Designing a minibinder against a putative ATP:cob(I)alamin adenosyltransferase from Ilyobacter

Target sequence: MHCFPDICYKSKVCDLTDEIDILSSFAGQAFGQCEDKKIKEDLLKILNLTYKLMGNLRDNCDFLKEDKLILKEIKNRYDKKGEKIRKYIFILPQGDLLAGNLHICRSMSKKISRMFSKAKNEITFEAIEIEESINMLSDIFIIWFFV

Starting binder sequence: SRKYKYTVIVDFGKLDPSKPPGYKVEITVYAKSHKQLVDLFYDFEENFEKTQDNLLQYLRDNGIEIERVTPLKQ

Backbone model:
């Protein structure tokens, strides 16, 4: 027996994985509310990737390039002409429940990016694919919820 | 069908070349859904010169009722 109890429960990485878990729950609500079949398929891919992300952070293992590619493909699928108008127009999160949940996901993904940055001193491996993937999550939810 | 009231904040200082930097406007509208508004904003960017007057007219032409247009204090 070569292990001691893990005390990581008070670390910045543990706080980060807890926050990713909450994001996953709200994305799961968006999945349940969403009627667009393609968006539902992509939300399921995101749910699987957030589960893997939490495991990889716990296990000190970077994402594969293939994991990031899944997010890149999702982002590219929904990018539209005029994407820069999102930088100039903000719609308050009103209307239906799906829009509200997507706004929560957008806000949380931005928070998770900041929390990842603050947790870097505890991350002992090169987490380049994770960092880029976290930023792409933010971009995807921004696209799905207009800012 | 049902319409919902939306508050939209537009940074015309960045979007409209005729406006000073930092010029923002709050627009109160009635629309069928968040998605209807998003789709109209994307189509507007593709098809029209980006001015305040053009955006407001485009929304009206597409059945969006505009209740209020209020410049925001910088």
């Amino acid at each position: 027996m070569h292990c001691f109890p893990d005390i990581c429960y008070k670390s910045k990485v543990c706080d980060l994985t807890d926050e990713i878990d909450i994001l996953s729950s709200f994305a799961g609500q968006a999945f349940g509310q969403c009627e667009d079949k393609k968006i539902k398929e992509d939300l399921l891919k995101i749910l699987n990737l957030t589960y893997k992300l939490m495991g990889n952070l716990r296990d000190n293992c970077d994402f594969l390039k293939e994991d990031k590619l899944i997010l890149k493909e999702i982002k590219n699928r929904y990018d539209k002409k005029g994407e820069k108008i999102r930088k100039y127009i903000f719609i308050l999160p009103q209307g239906d429940l799906l829009a509200g949940n997507l706004h929560i996901c957008r806000s949380m993904s931005k928070k998770i990016s900041r929390m990842f940055s603050k947790a870097k001193n505890e991350i002992t491996f090169e987490a380049i694919e994770i960092e880029e993937s976290i930023n792409m999550l933010s971009d995807i939810f921004i696209i799905w919820f207009f800012v | 069908s049902r319409k919902y009231k939306y508050t939209v904040i537009v940074d015309f200082g960045k979007l409209d070349p005729s406006k000073p930097p930092g010029y923002k406007v709050e627009i109160t509208v009635y629309a069928k859904s968040h998605k209807q508004l998003v789709d109209l904003f994307y189509d507007f960017e593709e098809n029209f010169e980006k001015t305040q007057d053009n955006l407001l007219q485009y929304l009206r032409d597409n059945g969006i009722e505009i209740e209020r247009v209020t410049p925001l204090k910088q």

The structures and binding effects described here are computed estimates that only experiments could confirm.

Q: With the starting design as the current lead, what happens on changing the binder's tyrosine 6 to threonine and phenylalanine 41 to tyrosine? Tyr6, on the first strand, rests against target Gln94 and Gly95. Phe41, on the first helix, touches target Ile85, Ile89 and Ile91.

A: The variant is predicted to bind worse and is set aside. No reliable bound arrangement emerges. A hydroxyl may be unwelcome among the isoleucines, but either change could be responsible.

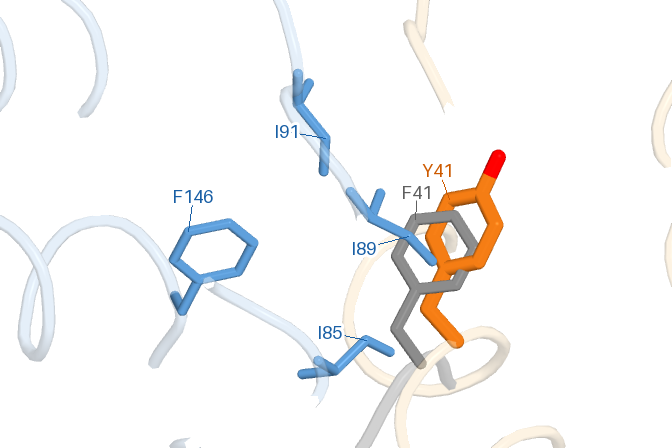
Binder phenylalanine 41 to tyrosine, with the old side chain gray, the new one orange, and target Ile85, Ile89, Ile91 and Phe146 blue. Only one of the repeated predictions is pictured each time, with dashes for its possible hydrogen bonds; the description keeps to bonds found in a majority of the models.

Q: What about histidine 34 to phenylalanine with phenylalanine 41 to isoleucine? Both sit on the binder's first helix, where His34 meets target Ile91, Ala99 and Phe145, and Phe41 covers the isoleucine patch.

A: This pair is predicted to weaken binding, so the lead stands. Phe34 adds target Pro93 and Asp96 to its neighbours and Ile41 still reaches the patch, while binder Glu45 loses target Lys84. A nonpolar ring beside an aspartate may be costly, though the two effects cannot be separated.

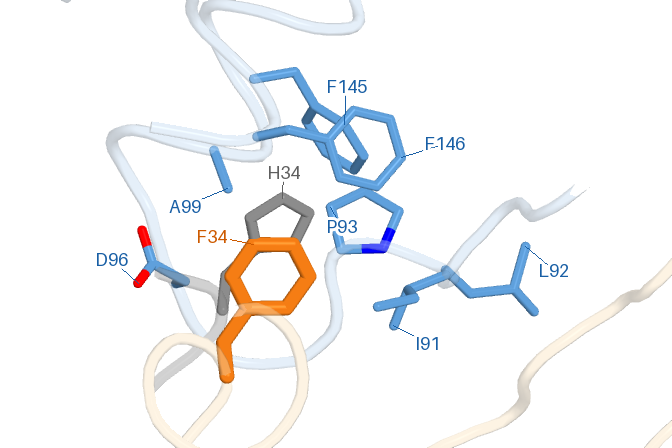
Binder histidine 34 to phenylalanine, near target Ile91, Pro93, Asp96, Ala99 and Phe145.

Q: How does the binder respond to aspartate 11 to asparagine plus phenylalanine 41 to leucine? Asp11, on the first strand, lies against target Tyr88, and their backbones share a hydrogen bond. Phe41 sits on the isoleucines.

A: It is predicted to bind far worse, and neither change is kept. Its position on the target is uncertain, so contacts offer no explanation.

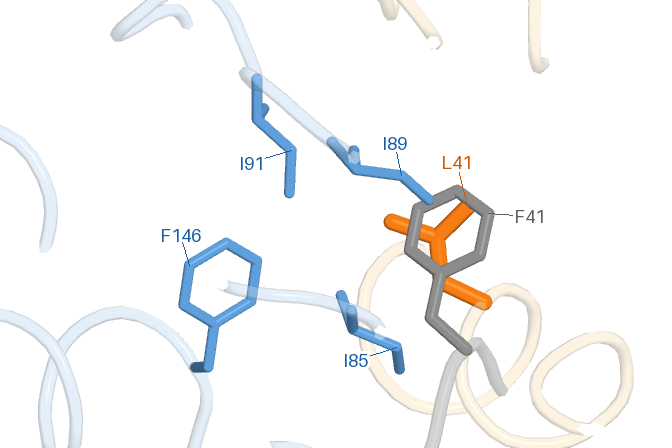
Binder phenylalanine 41 to leucine, near target Ile85, Ile89 and Ile91.

Q: What follows from aspartate 39 to arginine and glutamate 46 to tyrosine, on the binder's first helix? Asp39 has no lasting target contact, and Glu46 only grazes target Lys81.

A: Together they are predicted to diminish binding and are dropped. Tyr46 leans on target Lys81 and hydrogen bonds to the Gly82 backbone, while Arg39 finds no partner. Removing two negative charges and adding a positive one near target lysines may outweigh those gains.

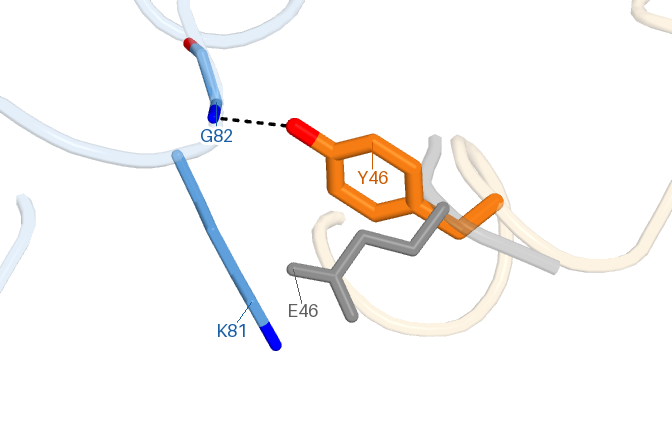
Binder glutamate 46 to tyrosine, beside target Lys81 and Gly82.

Q: What does binder phenylalanine 41 to leucine do alone? The ring being replaced spans target Ile85, Ile89 and Ile91.

A: Predicted binding is about the same, and the lead keeps Phe41. Leu41 touches only Ile89. Binder Thr7 gains a hydrogen bond to target Gln94 as binder Lys5 loses one. The ring appears dispensable, which points to Asn11, alone or in combination, as the trouble in the earlier pairing.

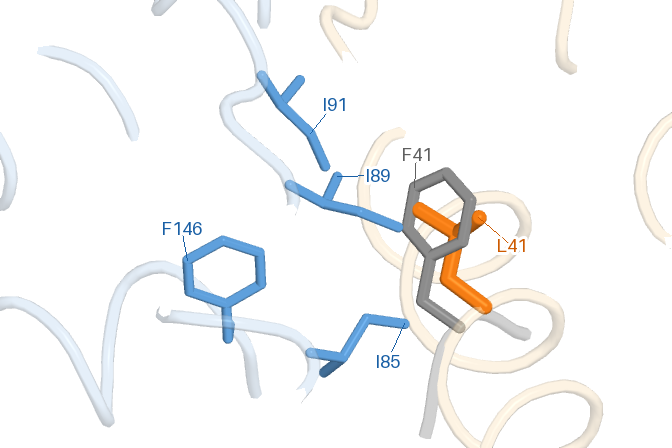
Binder phenylalanine 41 to leucine, among target Ile85, Ile89, Ile91 and Phe146.

Q: How does threonine 7 to methionine fare? Thr7, on the binder's first strand, nestles against target Leu92, pairs with its backbone, and makes a backbone hydrogen bond to target Gln94.

A: The change is predicted to weaken binding and is not retained. Met7 preserves the Leu92 interactions but loses the bond to Gln94, and binder Tyr6 also parts from Gln94. Short, branched threonine favors strands and may hold this stretch in place better.

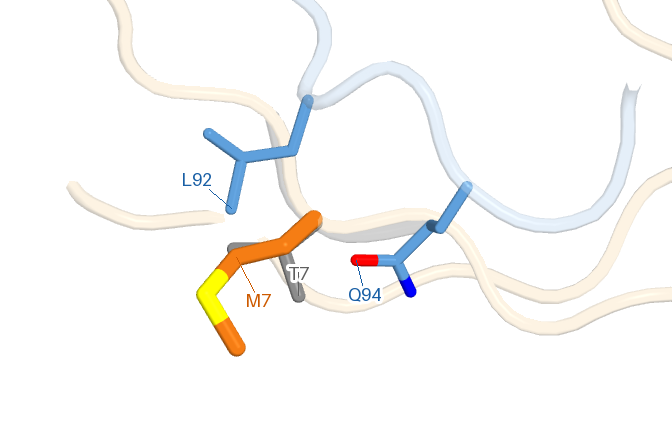
Binder threonine 7 to methionine, beside target Leu92 and Gln94.

Q: And valine 8 to methionine? Val8 extends from the same binder strand to touch target Ile91.

A: Binding is predicted to be essentially unchanged, so the lead stays. Met8 reaches target Ile89 as well as Ile91, while binder Lys5 loses its backbone hydrogen bond to target Gln94. Methionine's flexibility may offset its extra reach.

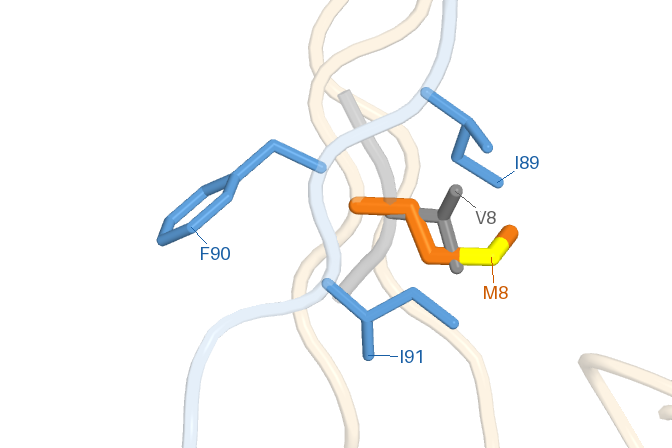
Binder valine 8 to methionine, along target Ile89, Phe90 and Ile91.

Q: What comes of binder tyrosine 6 to serine, which removes the ring lying against target Gln94 and Gly95?

A: The variant is predicted to bind about as well as the current lead, which remains in place. Ser6 hydrogen bonds to the backbone of target Leu92. Binder Tyr4 picks up target Gln94 and binder Ile9 settles against target Phe90, while binder Lys5 and Tyr42 lose links to Gln94 and Gly82 respectively. The new contacts seem to compensate for the ring.

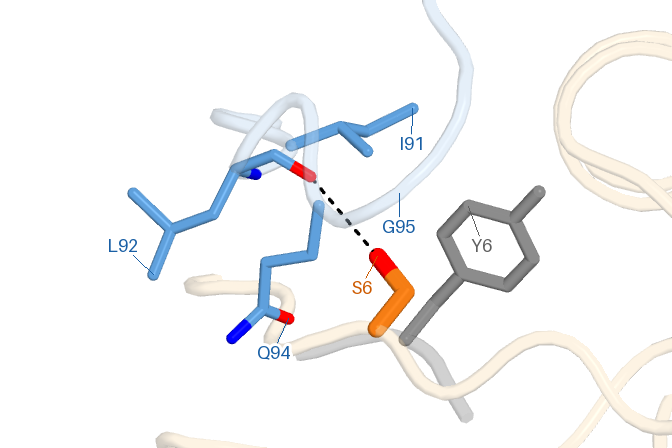
Binder tyrosine 6 to serine, near target Leu92, Gln94 and Gly95.

Q: What if isoleucine 9 to alanine accompanies aspartate 11 to glutamine? These binder strand residues pair with the backbones of target Phe90 and Tyr88 respectively.

A: The combination is predicted to diminish binding sharply and is discarded. No dependable complex is modelled. Side chains can influence backbone pairing, and alanine favors strands less than isoleucine does, but losing Asp11 could matter as much.

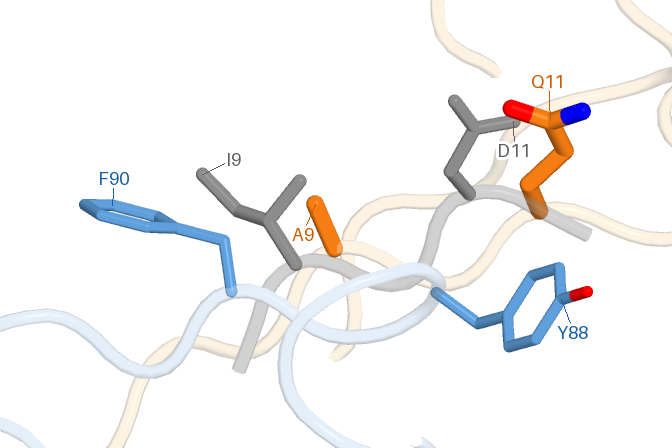
Binder isoleucine 9 to alanine and aspartate 11 to glutamine, opposite target Tyr88 and Phe90.

Q: How about tyrosine 42 to phenylalanine with lysine 50 to methionine? Tyr42, on the binder's first helix, contacts target Gly82, Ile85 and Phe146. Lys50, in a binder loop, has no regular target partner.

A: This variant is predicted to bind much worse, leaving the lead as it is. It cannot be placed on the target with confidence, and whether the lost hydroxyl or the lost charge matters more is unresolved.

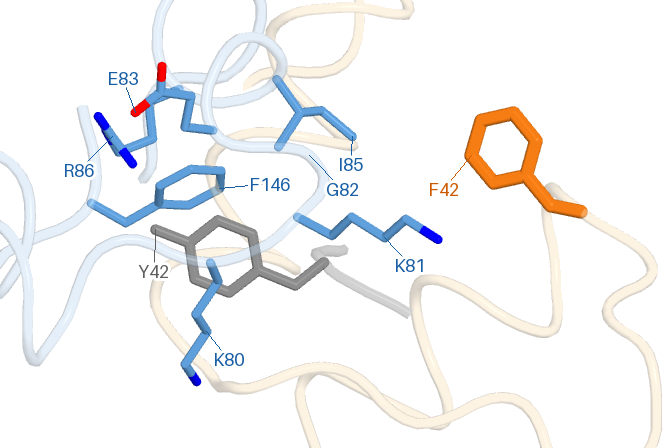
Binder tyrosine 42 to phenylalanine, overlaid on the earlier design's pose near target Gly82, Ile85 and Phe146.

Q: What is the effect of valine 8 to isoleucine, at the binder strand position facing target Ile91?

A: It is predicted to boost binding, and this variant becomes the current lead. Ile8 still touches Ile91, binder Tyr6 now joins it there, and binder Tyr4 reaches target Asp96. Unlike methionine, isoleucine adds bulk while keeping valine's branching near the backbone, which may steady the strand.

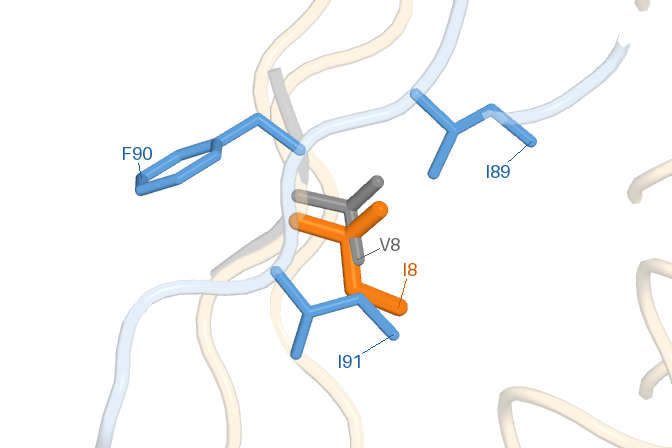
Binder valine 8 to isoleucine, along target Ile89, Phe90 and Ile91.

Q: With Ile8 in place, what do tyrosine 6 to histidine and glutamate 45 to tryptophan do? Binder Tyr6 touches target Ile91, Gln94 and Gly95 and hydrogen bonds to Asp96. Glu45, on the binder's first helix, lies against target Lys84 and Ile85 and bonds to the latter's backbone.

A: They are predicted to weaken binding greatly and are left behind. The bound arrangement is unclear. Tryptophan may be too bulky here, although His6 could also contribute.

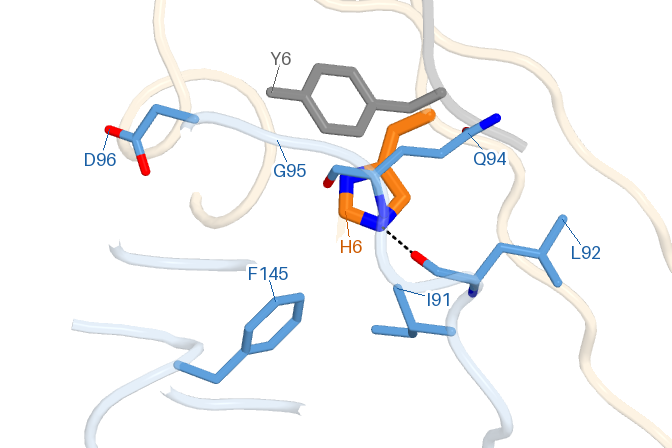
Binder tyrosine 6 to histidine, near target Ile91, Gln94, Gly95 and Asp96.

Q: Where does aspartate 11 to tyrosine take the design? Binder Asp11 meets target Tyr88 through both packing and backbone pairing.

A: The variant is predicted to bind worse, so Asp11 stays. Tyr11 keeps both interactions, and binder Glu46 and Lys50 gain target Lys81 and Tyr88 respectively. However, binder Lys14 loses Tyr88, and binder Tyr6 loses target Ile91 and Asp96. Since the asparagine and glutamine variants also suffer, aspartate's charge may matter.

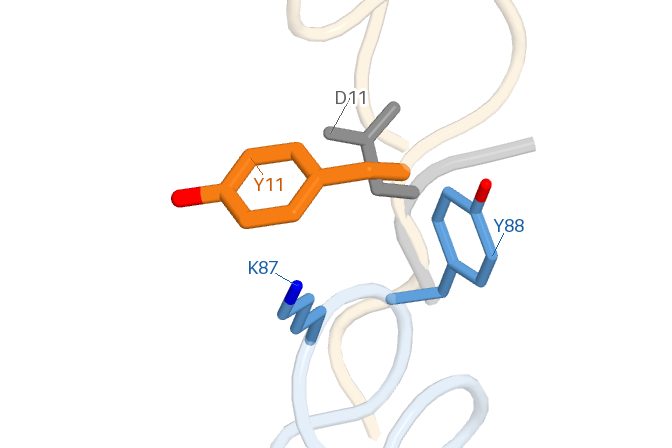
Binder aspartate 11 to tyrosine, beside target Lys87 and Tyr88.

Q: What about tyrosine 6 to glutamate with lysine 14 to leucine? Binder Tyr6 engages target Ile91, Gln94, Gly95 and Asp96, while Lys14, in a binder loop, rests on target Tyr88.

A: The pair is predicted to diminish binding severely and is not adopted. No trustworthy placement is found. Glu6 might repel target Asp96, but its effect is not isolated from that of Leu14.

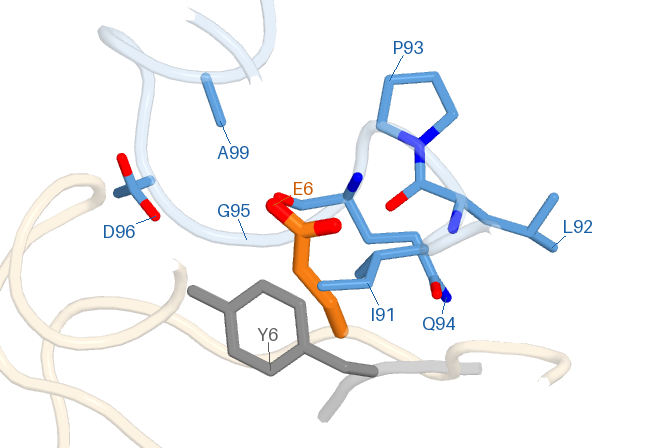
Binder tyrosine 6 to glutamate, overlaid on the earlier design's pose near target Ile91, Gln94 and Asp96.

Q: How do lysine 5 to arginine and glutamate 45 to leucine fare? Lys5, on the binder's first strand, now only brushes target Gln94. Binder Glu45 contacts target Lys84 and Ile85, hydrogen bonding to the Ile85 backbone.

A: They are predicted to strengthen binding, and both enter the current lead. Arg5 remains marginal. Leu45 gives up the Ile85 bond, makes a backbone hydrogen bond to Lys84, and fits against target Lys84, Ile85 and Tyr88. Target Lys81 gains a salt bridge with binder Asp39, though it also nears the like-charged binder Lys35. Binder Phe41 regains Ile85, while binder Tyr42 loses target Gly82. Leucine plausibly suits this largely nonpolar surface, but the credit belongs to the pair.

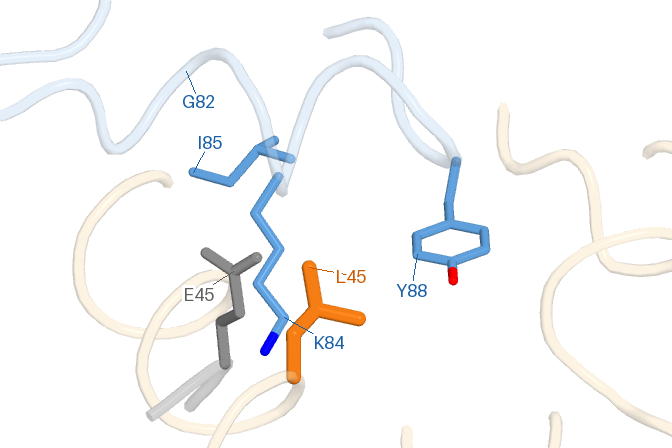
Binder glutamate 45 to leucine, among target Lys84, Ile85 and Tyr88.

Q: On this lead, what follows from serine 33 to glutamate with phenylalanine 41 to leucine? Ser33, in a binder loop, makes no consistent target contact, and binder Phe41 covers target Ile85, Ile89 and Ile91.

A: The variant is predicted to bind better, and both changes carry forward. Glu33 has no steady partner either, and Leu41 keeps Ile89 and Ile91. Binder Ile8, Ile9 and Val38 gain packing against target Ile89, Phe90 and Lys81 respectively. Leucine makes little difference in the starting design, so the gain may reflect a closer fit with its altered neighbours, an indirect effect of Glu33, or both.

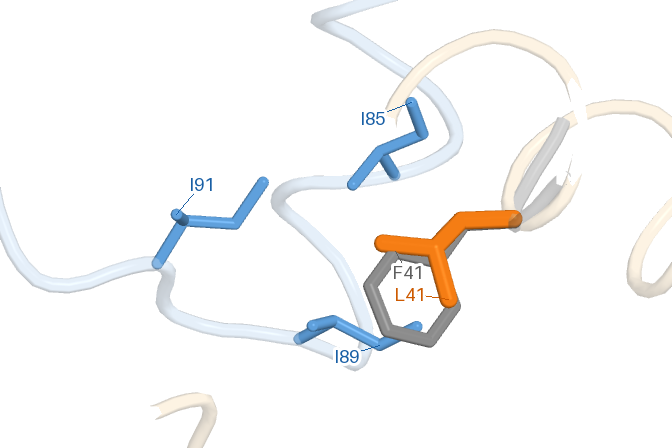
Binder phenylalanine 41 to leucine, facing target Ile85, Ile89 and Ile91.

Q: What happens with tyrosine 4 to serine and leucine 41 to threonine? Tyr4, on the binder's first strand, lies over target Gly95 and Asp96, and binder Leu41 touches target Ile89 and Ile91.

A: These changes are predicted to weaken binding by a wide margin, and the lead holds. Ser4 no longer keeps contact with the target, Thr41 retains only Ile89, and binder Ile8 and Ile9 lose their newly gained packing. The smaller, polar side chains probably leave gaps, though their shares are unknown.

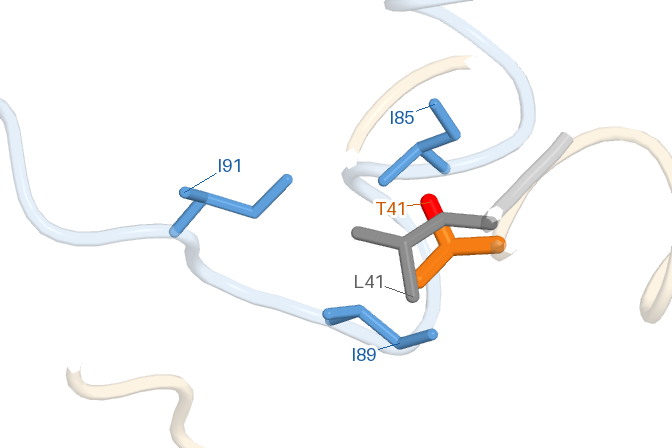
Binder leucine 41 to threonine, facing target Ile85, Ile89 and Ile91.

The best design overall carries lysine 5 to arginine, valine 8 to isoleucine, serine 33 to glutamate, phenylalanine 41 to leucine and glutamate 45 to leucine. It is predicted to bind far better than the start, with a confidently modelled interface.

Its sequence: SRKYRYTIIVDFGKLDPSKPPGYKVEITVYAKEHKQLVDLLYDFLENFEKTQDNLLQYLRDNGIEIERVTPLKQ

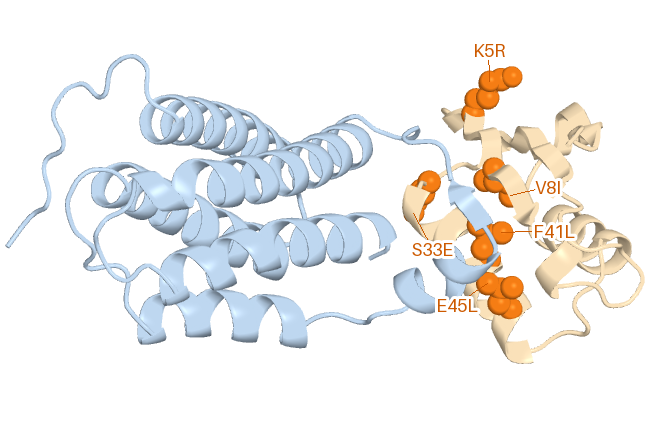
The whole final complex, with the target pale blue, the binder pale orange, and side chains that differ from the start as orange spheres.

The predictions favor a binder strand that pairs, through Thr7, Ile9 and Asp11, with the backbone of target Leu92, Phe90 and Tyr88. Branched side chains suit binder positions 7 to 9, notably isoleucine at 8, and aspartate is preferred at 11. At one end, binder Tyr4 and Tyr6 cover the target loop from Gln94 to Asp96, although serine is tolerated at 6 in the starting design. At the other, binder Lys14 and Leu15 rest on target Tyr88.

Along the binder helix, the favored design sets Leu41, Tyr42 and Leu45 against the target's isoleucine patch, His34 and Val38 against target Phe145 and Phe146, and acidic Asp39 and Glu46 in salt bridges with target Lys81 and Lys84. The predictions argue most directly against methionine at binder position 7 and replacing Asp11. More tentatively, because the evidence comes from paired changes, they discourage polar groups at 41, tryptophan at 45, phenylalanine at 34 or 42, small residues at 4 or 9, and removing the acids that face the target's lysines.